The target is a type II toxin-antitoxin system RelE/ParE family toxin from Methanomicrobiaceae.

Target sequence: MTYSLLATKRFRKELSLLDDATKKRVKEALAGLIEDPFTSRPNVDIKQLKNMTPKKYRLRVGDYRIFFYIGNNEIKLLKIADRKTAYKR

Starting minibinder: NGEEKAEKLLKIIENSPLPNSTLEKIFYELVELYTDDEAIEELYDKIEKILEKGKEKFGISEEEKEEKLKIFGKAVEKKDEKEDKKALNQ

Predicted structure:
């Protein structure tokens, strides 16, 4: 089953700021994510965040975290956070 | 910086039994400091622990604790709705 990706303006900007090697790793992880956004597995490190409504998920790629919602046949990519910039942008 | 501001707000919550209307404002200010939603998940755990200690410290009931945690959850939803609504309208 393959999901479509919808990326927010914020996500696209944040992705563009990553170096080329990191961009490649993110894009490879996203390719895996669209096949199954629910099952965490090697190279597709998924976690459902607790106590969030609507349900929010995180895909971990190295020191980066990609946050997303899962809709009807689509994945809404919201933003990218770096572990070291957890506070105020 | 955001880390210092968050610690200051947590200390305010920890040091006094605040009315729900004040907590709502502080919770929203607190969650607005974060860009990492996984950190907000960890923040929820910190708030729960602070409120649990408040049972002994200030005599709050389990029902009051649960009510205040729901207020925190609503603050997170408000932040998410604001961010999602603006992003998806573009």
């Amino acid at each position: 089953m393959t999901y479509s990706l919808l990326a927010t303006k914020r996500f696209r900007k944040e992705l563009s700021l990553l170096d080329d090697a990191t961009k490649k790793r993110v894009k490879e992880a996203l390719a895996g994510l669209i096949e199954d956004p629910f099952t965490s597995r090697p190279n597709v490190d998924i976690k459902q965040l607790k106590n969030m409504t609507p349900k929010k998920y995180r895909l971990r790629v190295g020191d980066y975290r990609i946050f997303f919602y899962i809709g009807n046949n689509e994945i809404k990519l919201l933003k990218i956070a770096d572990r070291k910039t957890a506070y105020k942008r | 910086n955001g880390e210092e501001k968050a610690e200051k707000l947590l200390k305010i919550i920890e040091n006094s039994p605040l009315p729900n209307s004040t907590l709502e404002k502080i919770f929203y200010e607190l969650v607005e400091l974060y860009t990492d939603d996984e950190a907000i998940e960890e923040l929820y755990d910190k708030i729960e622990k602070i409120l649990e200690k408040g049972k002994e410290k200030f005599g709050i009931s389990e029902e009051e604790k649960e009510e205040k945690l729901k207020i925190f959850g609503k603050a997170v939803e408000k932040k998410d709705e604001k961010e999602d609504k603006k992003a998806l309208n573009q």

Every structure and binding outcome here comes from computation, not from experiment.

Trial 1 changed binder D84, in helix 4, to glutamate. The aspartate had hydrogen-bonded to target Y69 and lain against L78. The D84E variant was predicted to bind about as well, so the starting design remained the current lead. The binder sat differently and E84 had no lasting partner, suggesting that the old contacts were dispensable.

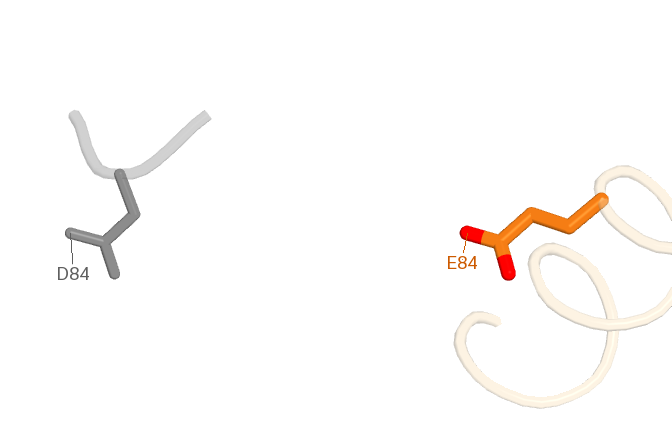
D84E, with the old binder laid onto the new pose and no target residue near enough to draw (close-ups show old side chains gray, new ones orange and target residues blue). Throughout, dashed lines are the polar contacts of just the one model drawn; the discussion ignores those that don't recur across predictions.

Trial 2 made A6P in helix 1, where the alanine only grazed target Y87. This was a much weaker predicted hit than the current lead, with no reliable placement on the target. Proline lacks the backbone NH a helix needs, so it probably disturbed the fold.

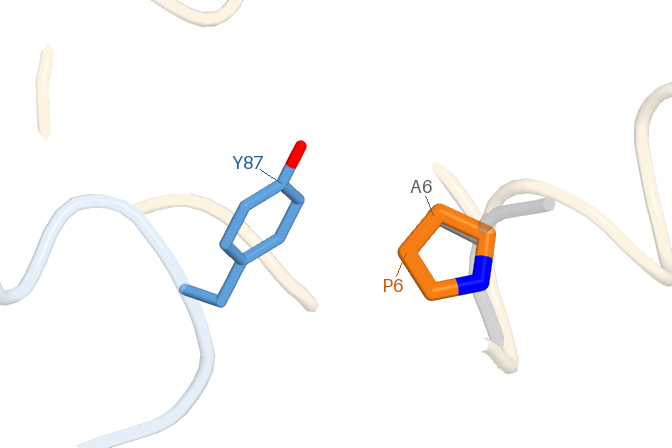
A6P laid onto the earlier pose, near target Y87.

Trial 3 combined E3D, L33A and E41Y. Binder E3 had rested on target Y87, L33 had made a backbone hydrogen bond with K88, and E41 had paired with K47 while contacting L49 and K50. Predicted binding was greatly impaired, and the complex could not be modelled with confidence. Losing the salt bridge or the leucine's bulk could have mattered, but the changes were not separated.

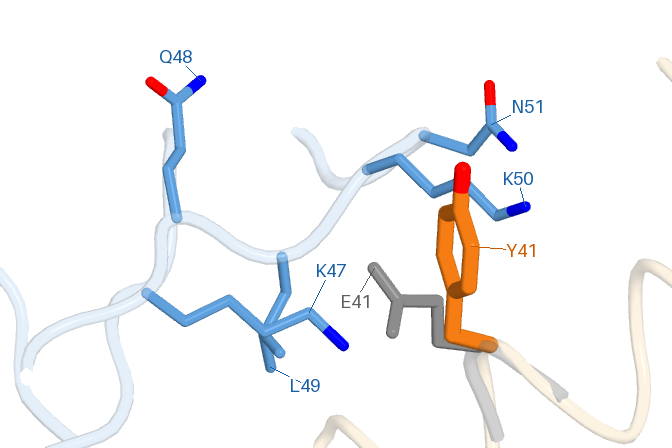
E41Y laid onto the earlier pose, beside target K47 through N51.

Trial 4 made D80N in helix 4, replacing an aspartate that formed a salt bridge with target K56. The predicted interaction was stronger, and this became the current lead. N80 still hydrogen-bonded to K56, while binder V76 took over from D37 against target M52. Binder D37 also paired with K56, so a neutral amide may have eased crowding among the acids around that lysine.

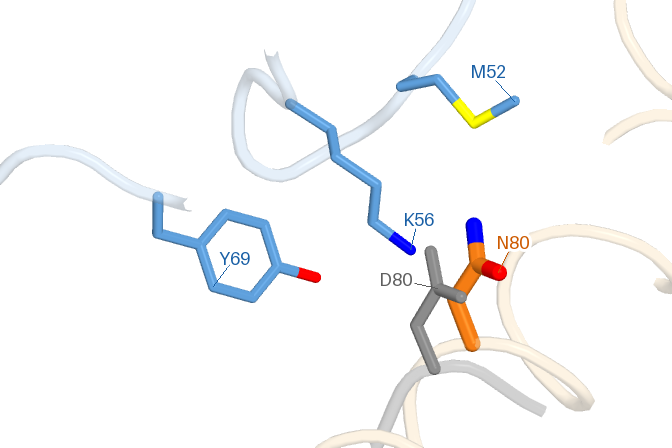
D80N with target M52, K56 and Y69.

Trial 5 made G2Y at the start of helix 1, where the glycine had brushed target Y87. The variant was predicted to bind much worse and found no dependable pose. A rigid aromatic ring may have fitted poorly there, though the contacts do not settle it.

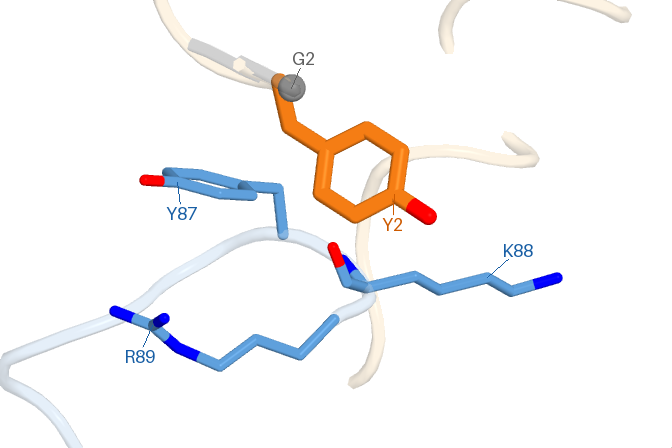
G2Y laid onto the earlier pose, near target Y87, K88 and R89.

Trial 6 paired T35Y, in the loop before helix 3, with G73Y in helix 4. Binder T35 had made backbone hydrogen bonds to target K79 and A86 and touched Y87 and K88, while G73 had no regular partner. The pair gave a weaker predicted hit than the current lead. The binder shifted, with Y35 bonding to the backbone of target D63 and lying against A81, D82 and R83, and Y73 finding no steady contact. Losing the loop's original backbone bonds may have been the cost, but either change could have caused the shift.

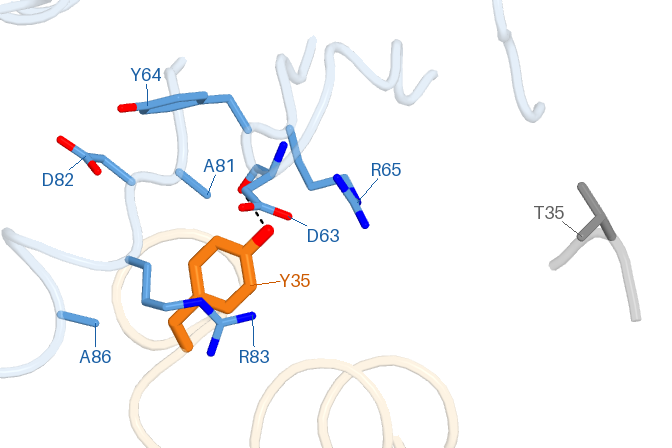
T35Y near target D63, A81, D82 and R83, with the old binder laid onto the new pose.

Trial 7 combined E32Q, in helix 2, with D84E. Binder E32 had held target K88 by a salt bridge and a backbone hydrogen bond, and D84 in the current lead reached K56, Y69 and L78. Predicted binding was impaired. Q32 kept only the backbone bond, and E84 leaned on target P54 and Y69. Binder E83 picked up K56, but helix 3 lost contacts with target K50, N51 and F67, which may explain the drop.

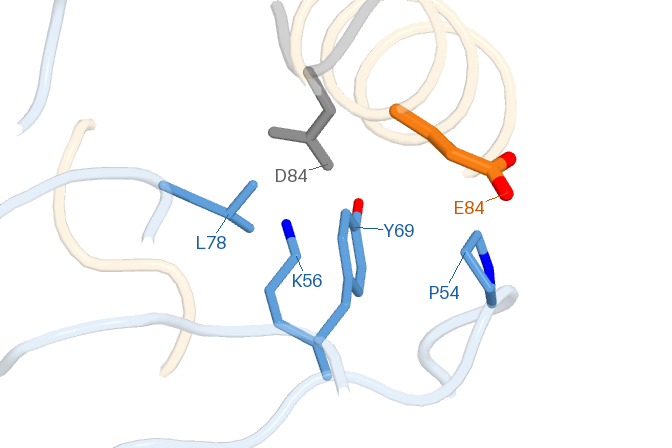
D84E with target P54, K56, Y69 and L78.

Trial 8 made E38N in helix 3. The glutamate had formed salt bridges with target K47, R58 and R65 and touched L49 and F67. The predicted interaction was much weaker than the current lead's, and the pose was uncertain. Asparagine is shorter and neutral, so it probably left this basic cluster without a counter-charge.

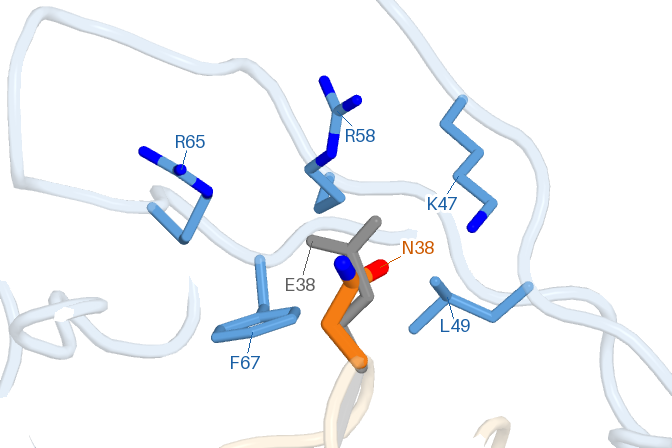
E38N with target K47, L49, R58, R65 and F67.

Trial 9 made E3V and E41A, replacing the binder glutamates that met target Y87 and target K47 and K50, respectively. The variant was predicted to bind far worse, with no trustworthy docking. Alanine cannot supply the salt bridge or the hydrogen bond to K50's backbone, though E3V may have contributed too.

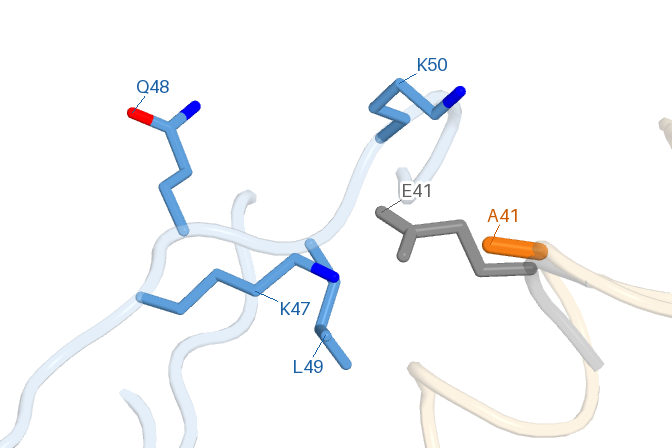
E41A laid onto the earlier pose, beside target K47 through K50.

Trial 10 combined G2M, E32Q and G73Y. Binder G2 had skimmed target Y87, E32 had paired with K88, and G73 had no steady partner. This was a far weaker predicted hit. Without a credible modelled complex, there were no contacts to show which change was responsible.

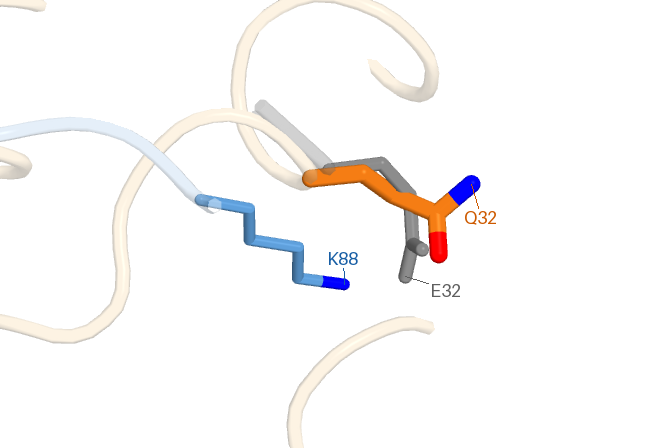
E32Q laid onto the earlier pose, near target K88.

Trial 11 made E41V, E77H and A87K. Binder E41 had engaged target K47 and K50, E77 lightly touched T53, and A87 sat against T8. Predicted binding was severely impaired, and no pose was convincing. Removing acids and adding a lysine probably suited this basic surface poorly.

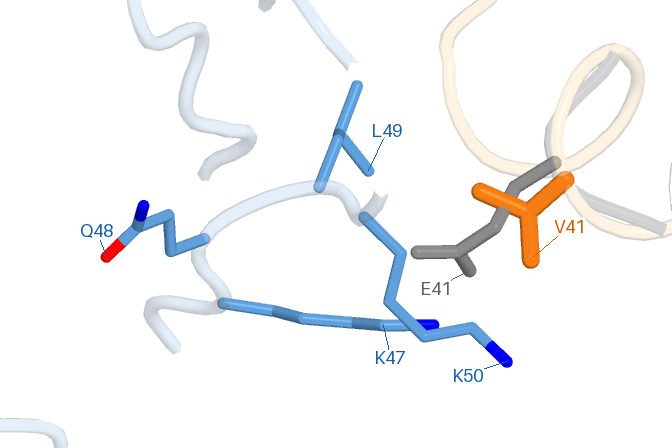
E41V laid onto the earlier pose, beside target K47 through K50.

Trial 12 made A39V in helix 3, at the edge of target A86. The predicted interaction roughly matched that of the current lead, which stayed in place. Valine also only grazed A86, so its extra bulk apparently added little.

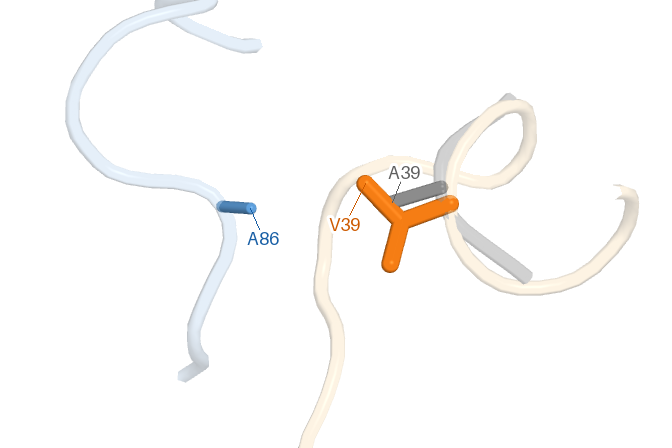
A39V beside target A86.

Trial 13 combined G2M, T35Y and D84E. Binder G2 had been marginal to target Y87, T35 had backbone bonds to K79 and A86, and D84 had contacted K56, Y69 and L78. The variant was predicted to bind better and became the current lead. M2 rested on target Y87, and E84 formed a salt bridge with K76. Unlike in trial 6, Y35 kept the loop's backbone bonds, while hydrogen-bonding to target E14 and lying against R10, K79, A81 and K88. Tyrosine plausibly suited this spot because its ring can cover the nonpolar stems of basic side chains, but the gain belongs to the combination.

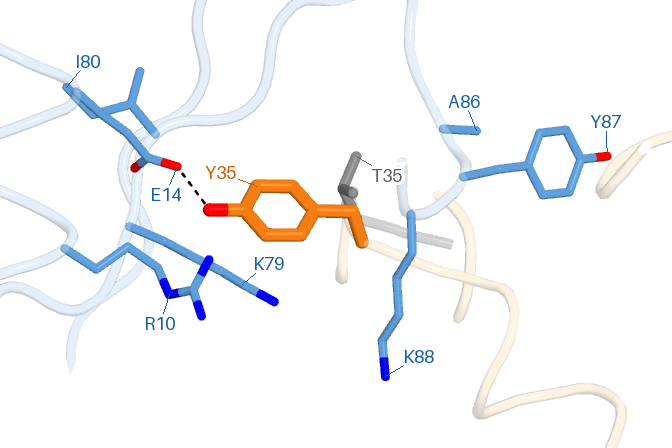
T35Y with target R10, E14, K79, I80, A86, Y87 and K88.

Trial 14 made L33V and N80E. Binder L33 had bonded to target K88 through the backbone, and N80 had hydrogen-bonded to K56. The result was a much weaker predicted hit than the current lead. V33 kept its bond and touched target Y87, and E80 paired with K56 and touched M52, while binder E77 lost target T53. Those contacts hardly explain the drop. Restoring an acid at 80 may have undone the benefit of trial 4, or the branched valine may have strained helix 2.

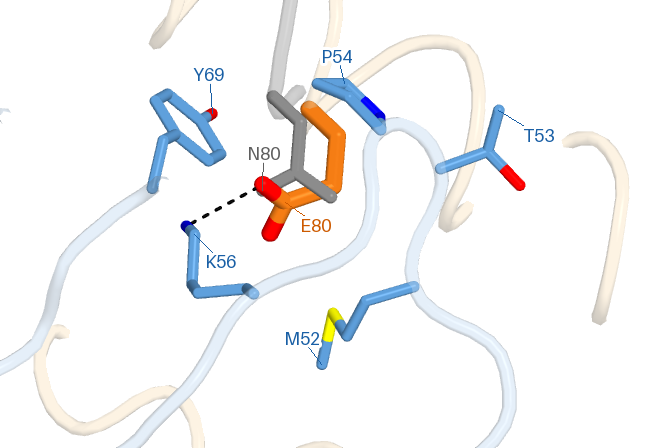
N80E with target M52, T53, P54, K56 and Y69.

Trial 15 paired E32D with I40T, altering the binder's salt bridge to target K88 and its hydrophobic contact with M52. Predicted binding was greatly impaired, leaving the placement in doubt. Aspartate has less reach and threonine is a more polar neighbor for methionine, and either might have hurt.

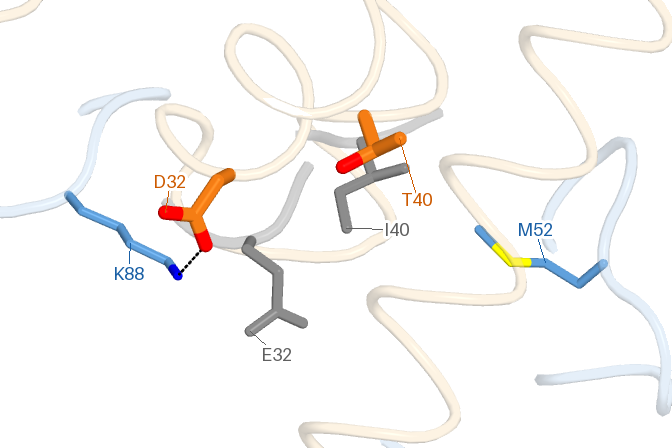
E32D and I40T with target K88 and M52.

Trial 16 combined E32Q with K86E in helix 4. Binder E32 had paired with target K88, while K86 had no lasting contact. The predicted interaction was stronger, making this the current lead. Q32 retained the backbone bond to K88, and E86 formed a salt bridge with target R10. Binder Y35 left R10, but A87 gained backbone hydrogen bonds with target K9 and R10. Since E32Q had also appeared in weaker variants, the charge reversal seems the likelier cause, although it was not tested alone.

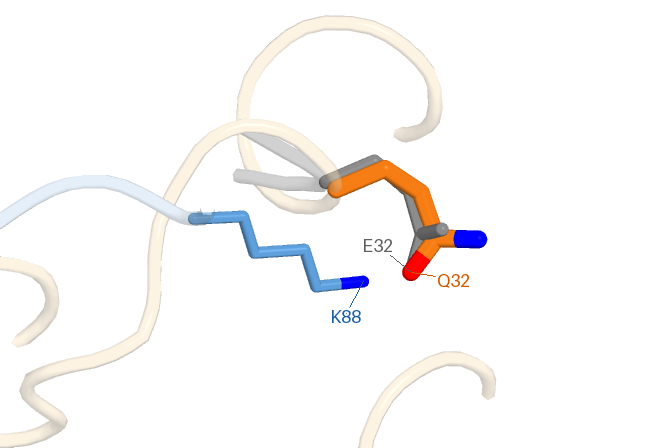
E32Q beside target K88.

Trial 17 made G73Y alone, at a binder position still without a steady partner. The variant was predicted to bind worse. Y73 touched and hydrogen-bonded to target N51, but binder Y44 lost that same residue, E38 traded some contact with R58 for L49, and A87 lost its bond to K9. The new ring seems to have disturbed more than it added.

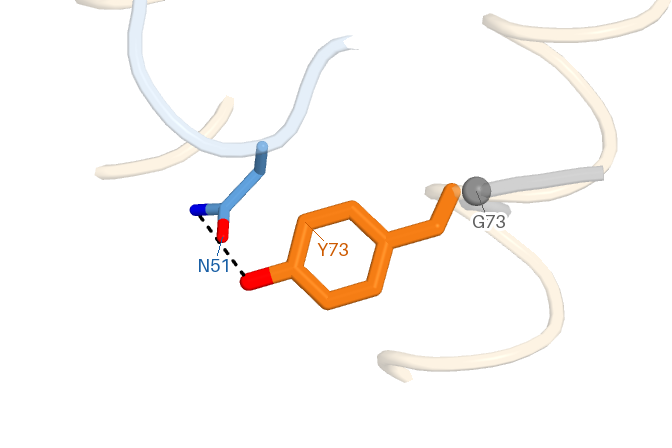
G73Y beside target N51.

The best design was the one from trial 16, carrying G2M, E32Q, T35Y, D80N, D84E and K86E. It was predicted to bind far better than the start, with a confidently modelled interface.

Final sequence: NMEEKAEKLLKIIENSPLPNSTLEKIFYELVQLYYDDEAIEELYDKIEKILEKGKEKFGISEEEKEEKLKIFGKAVEKKNEKEEKEALNQ

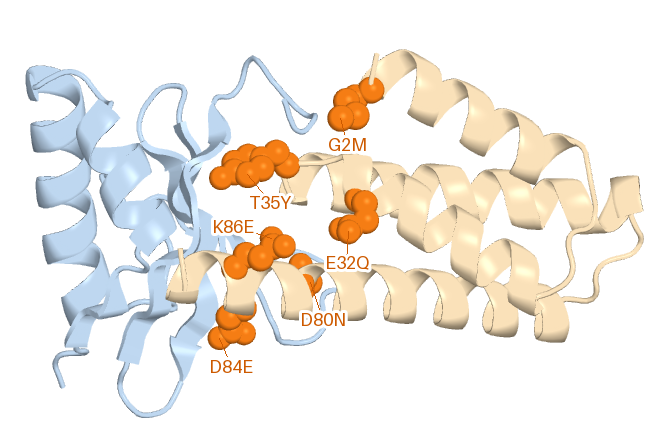
The final complex, with the target pale blue, the binder pale orange and the changed side chains as orange spheres.

The predictions favor well-placed acids against this basic target. The clearest case is binder E38, facing target K47, R58 and R65. It is supported by D37 at K56 and K79, and by E41 at K47 and K50. Every variant replacing E41 fared badly, though each carried other changes. In helix 4, the favored design sets E83 against target K56 and K79, E84 against K76, and E86 against R10. Position 80 did better with a neutral amide, so a salt bridge is not automatically a gain.

The models also favor preserving the backbone bonds from binder positions 32 to 36 to target K79, A86 and K88, and from A87 to K9 and R10. Hydrophobic I40 and V76 cover target M52, while Y35 and M2 helped as part of a combination. The changes to avoid, on these predictions, are a short neutral side chain at 38, proline at 6, and tyrosine at 2 or 73.